Client: The target is 5-hydroxyisourate hydrolase from Acetobacteraceae: MEMKRRHFLSGIGGSLIVPAANAAEPVARNKVNSYKVTLSTHILDMVSGKPAPNVKVNLYQETTLLFEGQTNQDGRCVILPRHQEKLAAGYYQLAFYVVEYFKRQHYAVTDPAFLNIVRIDFGIAENPASDHYHVPLLLSPYGFSTYKGS

The starting design is a 94-residue minibinder: FRELQNFVEEVQREVGVPPQAAQQVQDMFNHFFRAVAAARSSQEVRDAADRAVRLLKYLFPDQMTPELTRRLRRKINRFMQDNGELIRAWAASQ

Co-folded model of the target and the binder:
Amino acid sequence: MEMKRRHFLSGIGGSLIVPAANAAEPVARNKVNSYKVTLSTHILDMVSGKPAPNVKVNLYQETTLLFEGQTNQDGRCVILPRHQEKLAAGYYQLAFYVVEYFKRQHYAVTDPAFLNIVRIDFGIAENPASDHYHVPLLLSPYGFSTYKGS
Amino acid sequence: FRELQNFVEEVQREVGVPPQAAQQVQDMFNHFFRAVAAARSSQEVRDAADRAVRLLKYLFPDQMTPELTRRLRRKINRFMQDNGELIRAWAASQ
Repeated sequence: MEMKRRHFLSGIGGSLIVPAANAAEPVARNKVNSYKVTLSTHILDMVSGKPAPNVKVNLYQETTLLFEGQTNQDGRCVILPRHQEKLAAGYYQLAFYVVEYFKRQHYAVTDPAFLNIVRIDFGIAENPASDHYHVPLLLSPYGFSTYKGS
Repeated sequence: FRELQNFVEEVQREVGVPPQAAQQVQDMFNHFFRAVAAARSSQEVRDAADRAVRLLKYLFPDQMTPELTRRLRRKINRFMQDNGELIRAWAASQ
């Protein structure tokens, strides 16, 4: 039986002398680390009115690449940075590599293109109202819009 | 130009667009209003209306029932067809 689940975090502390030295602080850090949120995106092409497939999507935390993938045929990408694991509270960046998609659609773009990489810096709250964040991207060669989903 | 904004707000109320998505929906309609301003035929206006409805379905799939989708498609197309001059004036002011 797995007793080390952080939500239950039962059984761990057994040795528990731990409490003596760091009792004042461990609770706060444990609560921060126990929150995990899944993340997804959906890219919608405003020129065609359809999903945008095969768009490269990266997730960063600071300079660390946590996930590298692409949108599927429905324009969706589920962000799974560590084999099905969720994300902890903190600051992140999504990067959407859009210029190759515009070229595949034969959209008229300048050189260099007005939009090359769309980057969205966002935060995952320590006590989120939902355990899933959805970040749709409405995309055109000359602008984009996004919204924090539920 | 208040009429354009009032229309978008009405669509948002009918869909139940949450406040945090309201600007995204406004931006979407502004995009399609620009397409309408550039349209050379009634069919191109209908195509813009159809694209707007399709994106609403992708963004709000649970709220966009088949009945609401049919009603909004007709409503949006009618508005865009009937207000072409207003939409072109708005686009020129941007």

Where do they meet?

Consultant: All the structures and outcomes here are computed predictions, and none is a laboratory measurement. Two binder helices lie across the target's strands and loops. On helix 2, A21 and Q24 meet the target around Y147, D27 hydrogen-bonds to target S145, and H31 to the backbone of target M46. On helix 3, R51 and R54 meet target S48 and G49, while L55, Y58 and L59 gather around target L44. Each trial is compared with the working design, meaning the best so far.

Client: What does H31I do?

Consultant: Predicted affinity decreases. The histidine rests against target M46 and hydrogen-bonds to its backbone. Isoleucine cannot make that bond, and its branched shape may fit less well than a flat ring, though the variant cannot be placed reliably.

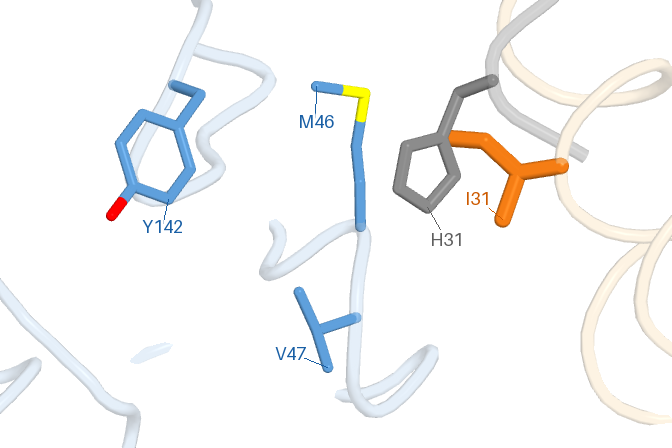
H31I beside target M46, V47 and Y142, with the old side chain gray, the new one orange and target residues blue. In every panel, a dashed line is a polar contact in that particular model; only those that persist from model to model count as bonds in the text.

Client: And A21L/R54A?

Consultant: Predicted affinity is lower. Binder A21 touches target Y147, and binder R54 hydrogen-bonds to the backbone of target S48 and G49. Leucine might crowd the first site, and alanine lacks arginine's donors, but the pose is uncertain and neither replacement can be singled out.

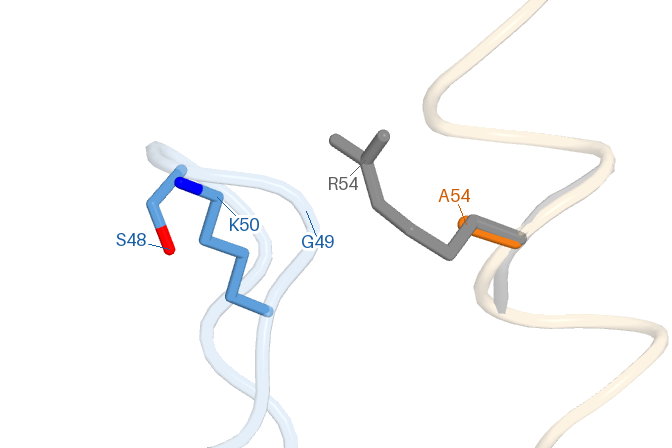
R54A, overlaid on the earlier design's pose, near target S48, G49 and K50.

Client: What about F32Q?

Consultant: Predicted affinity increases greatly, and Q32 joins the working design. On helix 2, phenylalanine only grazes target M46, whereas glutamine hydrogen-bonds to its backbone. An amide probably suits this loop's polar backbone better than a little-used hydrophobic ring. Binder H31 also gains contact with target V47, while binder L55 leaves target M46.

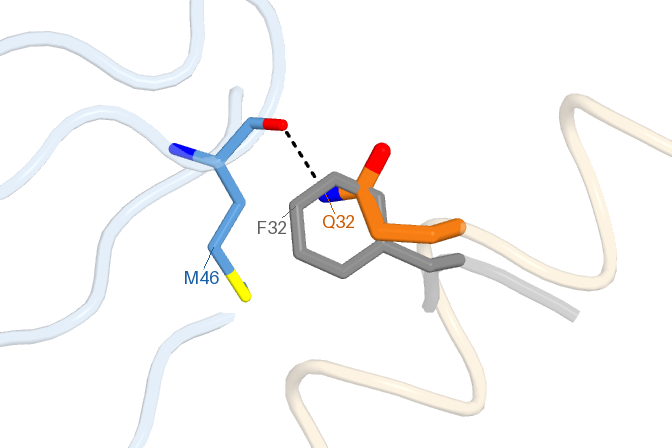
F32Q beside target M46.

Client: How does R51Y fare?

Consultant: Predicted affinity is much lower. The arginine, on helix 3, lies against target S48 and G49. A rigid ring may follow that turn less easily than a flexible, charged chain, but there is no dependable pose to check this against.

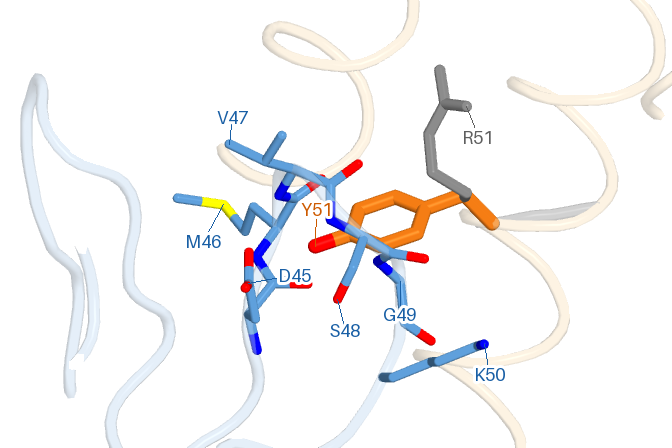
R51Y, overlaid on the earlier design's pose, with target D45 through K50.

Client: What happens with H31N/R54E?

Consultant: Predicted affinity decreases sharply. In the working design, H31 contacts target M46 and V47, and R54 bonds to the backbone of target S48 and G49. Asparagine offers less packing surface, and glutamate cannot donate to backbone carbonyls. Either could matter, and the new contacts are unresolved.

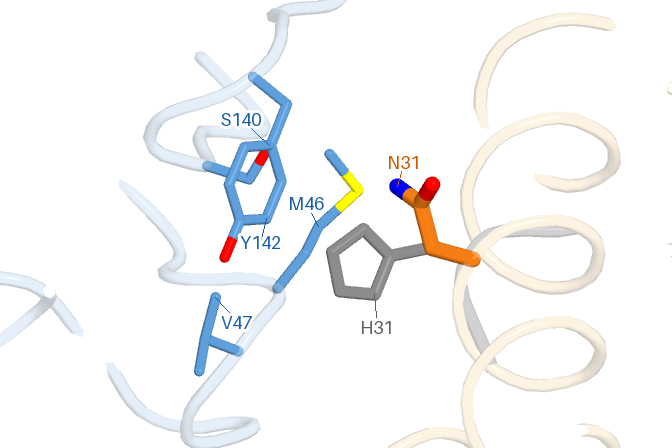
H31N, overlaid on the earlier design's pose, near target M46, V47, S140 and Y142.

Client: And Q24Y?

Consultant: Predicted affinity is higher, so Y24 is carried forward. Glutamine contacts target L138, S145, T146 and Y147, bonding to the T146 backbone. Tyrosine keeps those neighbors, extends to target P136 and L137, and bonds instead to the backbone of L137 and L138. Its broad ring and polar tip seem to suit this mixed surface, although binder Y58 loses contact with target H42.

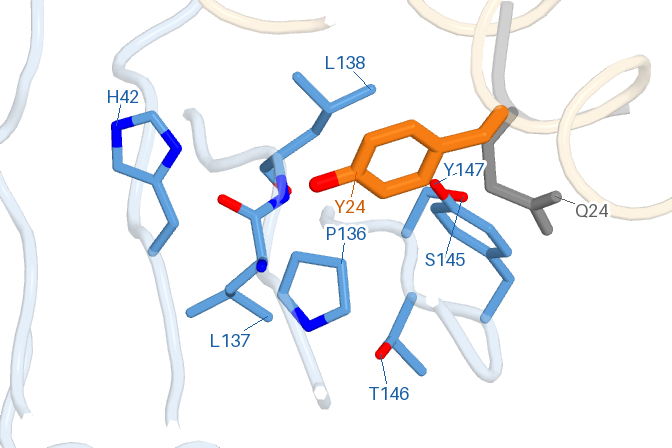
Q24Y among target H42, P136 through L138, and S145 through Y147.

Client: What does the H31V trial give?

Consultant: A large decrease in predicted affinity. Valine still touches target M46, but loses histidine's bond to that backbone and its contact with target V47. As with isoleucine, branching close to the binder's backbone seems a poor substitute for a ring.

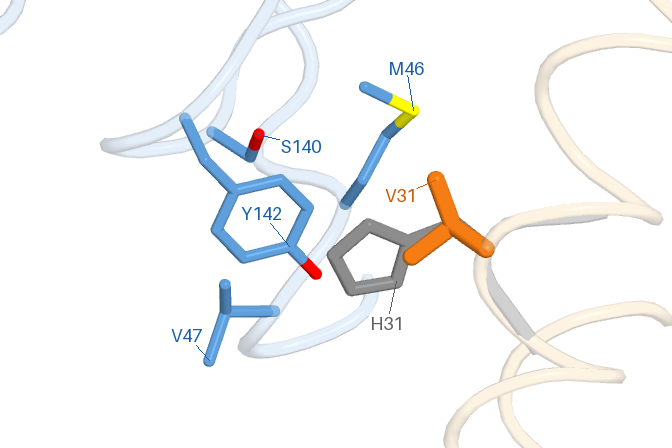
H31V near target M46, V47, S140 and Y142.

Client: What about L55K?

Consultant: Predicted affinity is far lower. The leucine sits on helix 3 against target L44 and G49. Lysine would presumably put a charge into that nonpolar contact, though its placement is uncertain.

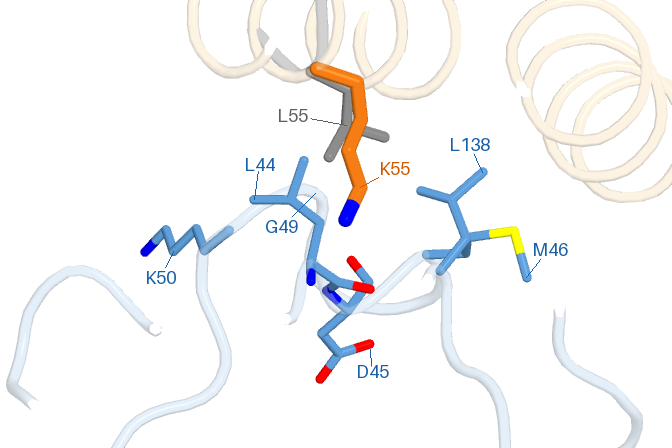
L55K, overlaid on the earlier design's pose, near target L44, M46, G49 and L138.

Client: And L55T?

Consultant: Predicted affinity decreases steeply here too. Where leucine fits closely against target L44 and G49, threonine only brushes them and target L138. It is probably too short and polar to fill the space. Binder Y58 regains target H42, without making up the loss.

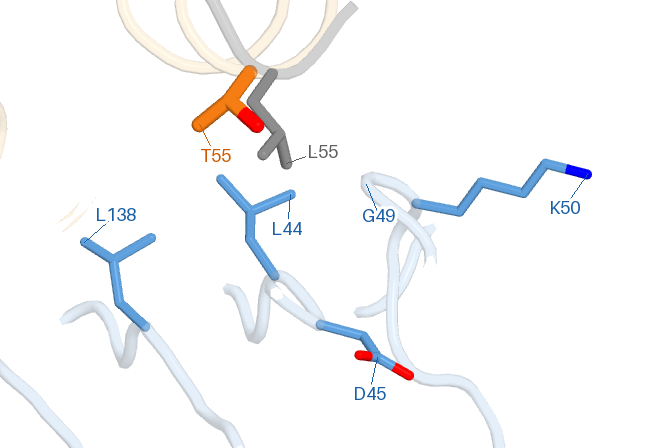
L55T with target L44, D45, G49, K50 and L138.

Client: How does Q32V/L55H compare?

Consultant: Its predicted affinity is much lower. Valine lacks the amide that bonds to the backbone of target M46, and histidine puts a polar ring where leucine meets target L44 and G49. Both are plausible costs, but they come together and the variant has no trustworthy pose.

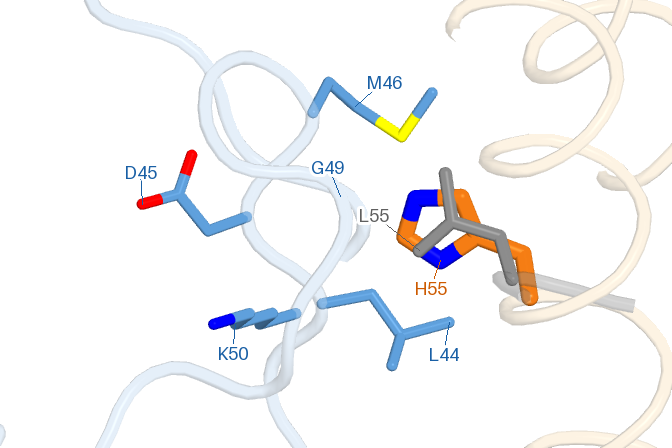
L55H near target L44, D45, M46, G49 and K50.

Client: What does M28V do?

Consultant: Predicted affinity decreases greatly. This helix 2 methionine makes only glancing contact with target M46 and L138, and valine actually settles against M46. However, binder A21 loses target Y147, and binder Y24 loses its bonds to the backbone of target L137 and L138. Methionine may help seat the helix for its neighbors.

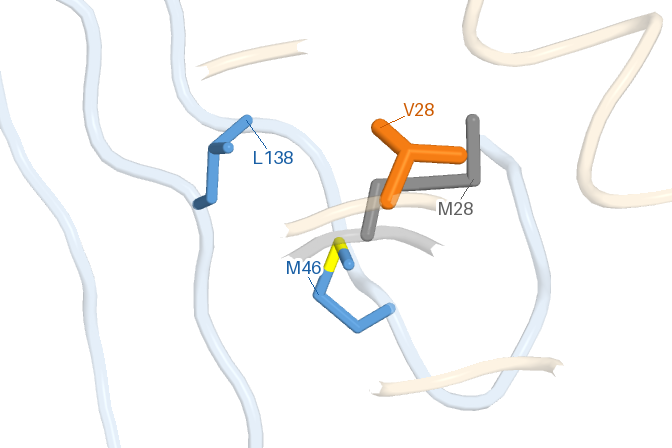
M28V with target M46 and L138.

Client: And A21L/L55Y?

Consultant: Predicted affinity is far lower. Both replacements add bulk, one where alanine meets target Y147, the other where leucine meets target L44 and G49. Crowding is possible at either, but the complex is too uncertain to say.

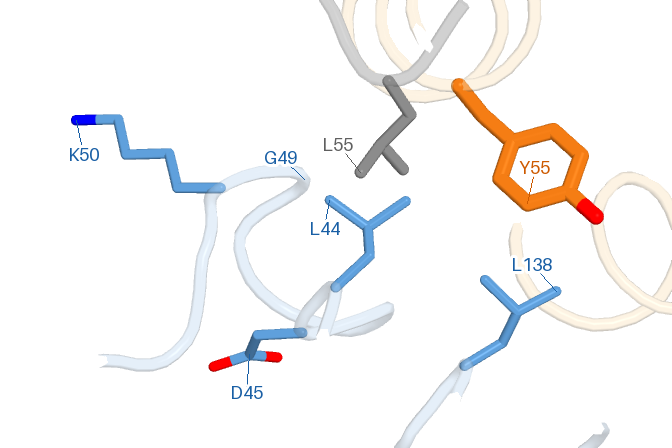
L55Y near target L44, D45, G49, K50 and L138.

Client: What about A21Y/Y24V?

Consultant: Predicted affinity decreases sharply. Binder Y21 keeps contact with target Y147 and adds a bond to the backbone of target K148. Binder V24, though, retains only target L138 and Y147, with no backbone bonds, and binder D27 loses its packing against target S145. New contacts elsewhere, including binder H31 with target S140, apparently cannot offset these losses, although neither replacement is isolated.

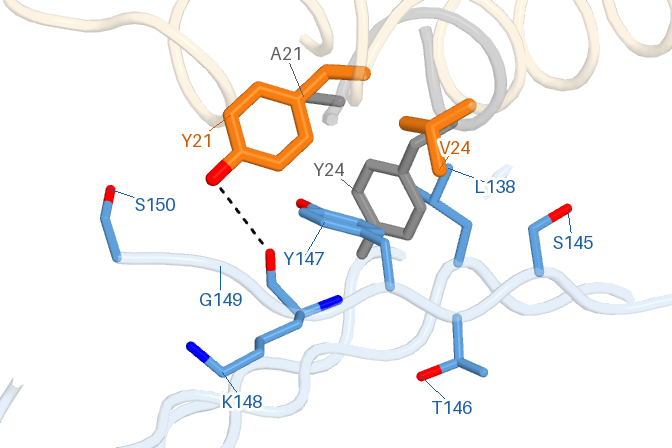
A21Y/Y24V with target L138 and S145 through S150.

Client: How does Y24I/Y58L fare?

Consultant: Predicted affinity is about unchanged, and the working design stays. Isoleucine keeps target L138 and S145 through Y147, but gives up P136, L137 and the backbone bonds. On helix 3, leucine keeps target L44 and P51 and adds H42 and K50. Binder M28 and L59 also close in on target L138. The added packing may balance what the removal of Y24 costs.

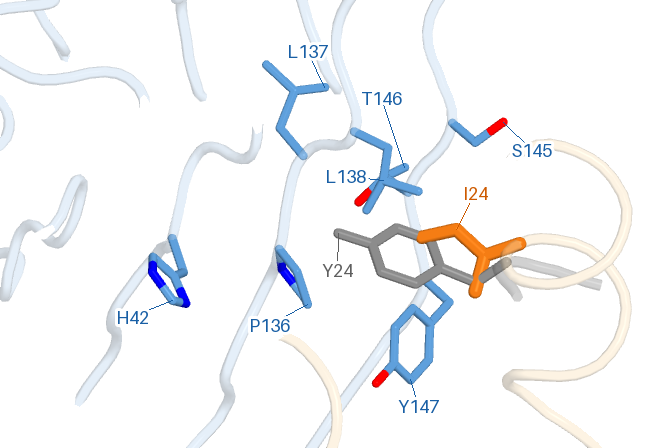
Y24I among target H42, P136 through L138, and S145 through Y147.

Client: What happens with D27E?

Consultant: Predicted affinity is much lower. Aspartate hydrogen-bonds to target S145, whereas glutamate touches it without bonding. The charge is the same, so the extra carbon probably spoils the geometry.

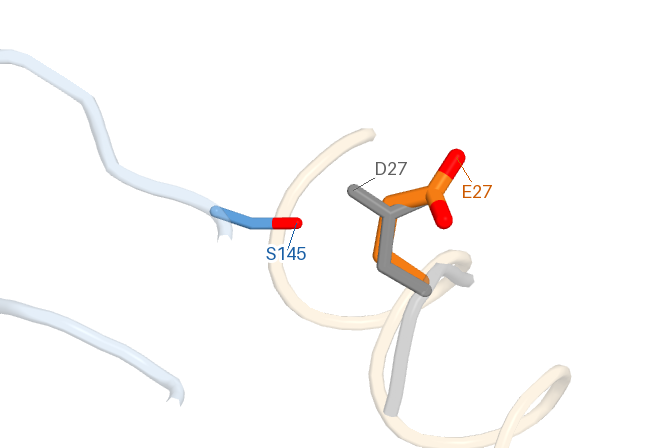
D27E beside target S145.

Client: And D27Y?

Consultant: There is a large decrease in predicted affinity. Tyrosine spreads over target M46, L138, F144 and S145, but the bond to S145 disappears, as do the bonds from binder Y24 and H31 to the target backbone. The ring may shift helix 2, buying surface at the expense of fit.

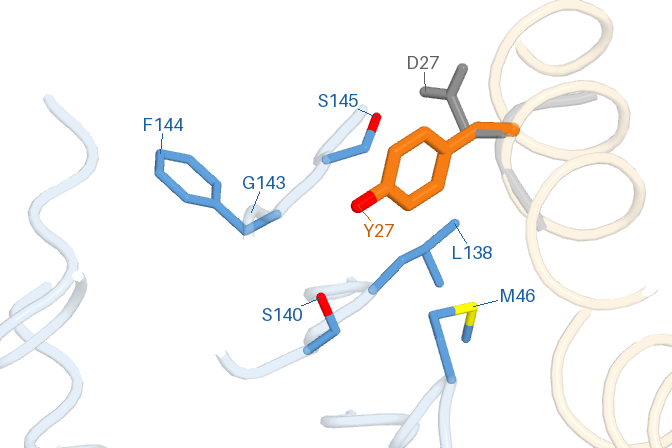
D27Y with target M46, L138, S140 and G143 through S145.

Client: What does H31F/Y58L do?

Consultant: Predicted affinity increases, and both replacements enter the working design. Phenylalanine gives up histidine's backbone bond but keeps target M46 and V47 and adds S140, suggesting that a ring matters more here than that bond. Leucine keeps target L44 and P51 and adds K50. Neither appears alone in a trial, so the gain belongs to the pair.

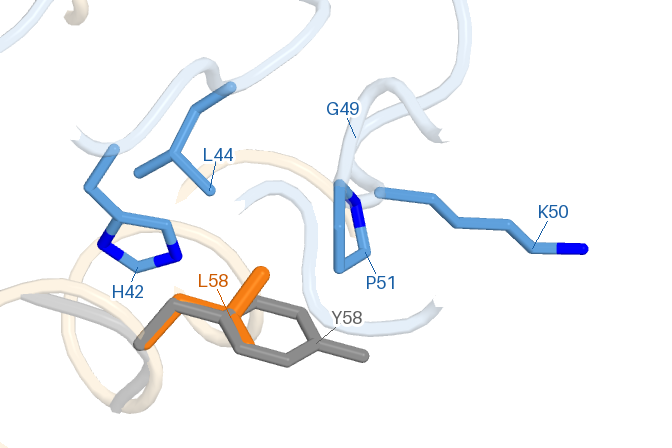
Y58L near target H42, L44, G49, K50 and P51.

Client: Which design ranks best overall?

Consultant: The one carrying Q24Y/H31F/F32Q/Y58L, with far higher predicted affinity than the start and a confidently modelled interface: FRELQNFVEEVQREVGVPPQAAQYVQDMFNFQFRAVAAARSSQEVRDAADRAVRLLKLLFPDQMTPELTRRLRRKINRFMQDNGELIRAWAASQ

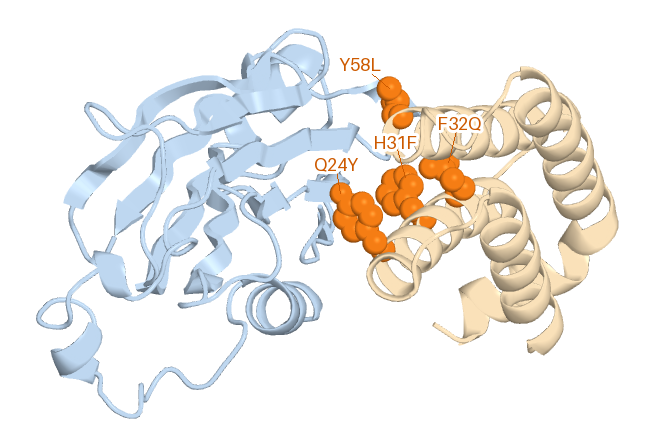
The whole final complex, with the target pale blue, the binder pale orange and side chains that differ from the start as orange spheres.

Client: So what does this target want from a binder?

Consultant: The predictions favor close packing combined with hydrogen bonds, mostly to the target's backbone. On binder helix 2, that means tyrosine at 24 reaching target L137 and L138, a short aspartate at 27 for target S145, a ring at 31 against target M46 and V47, and glutamine at 32 for the M46 backbone. They also favor keeping binder M28, despite its light contact.

On helix 3, they favor arginines at 51 and 54 beside target S48 and G49, and leucines at 55, 58 and 59 around target L44. The support for binder R54, L58 and a small A21 comes only from paired replacements, and L59 is never varied.

The predictions argue against valine or isoleucine at binder position 31, valine at 28, longer side chains at 27, tyrosine at 51, and charged or small polar residues at 55. Extra contact seems to help little when it unseats the neighboring residues.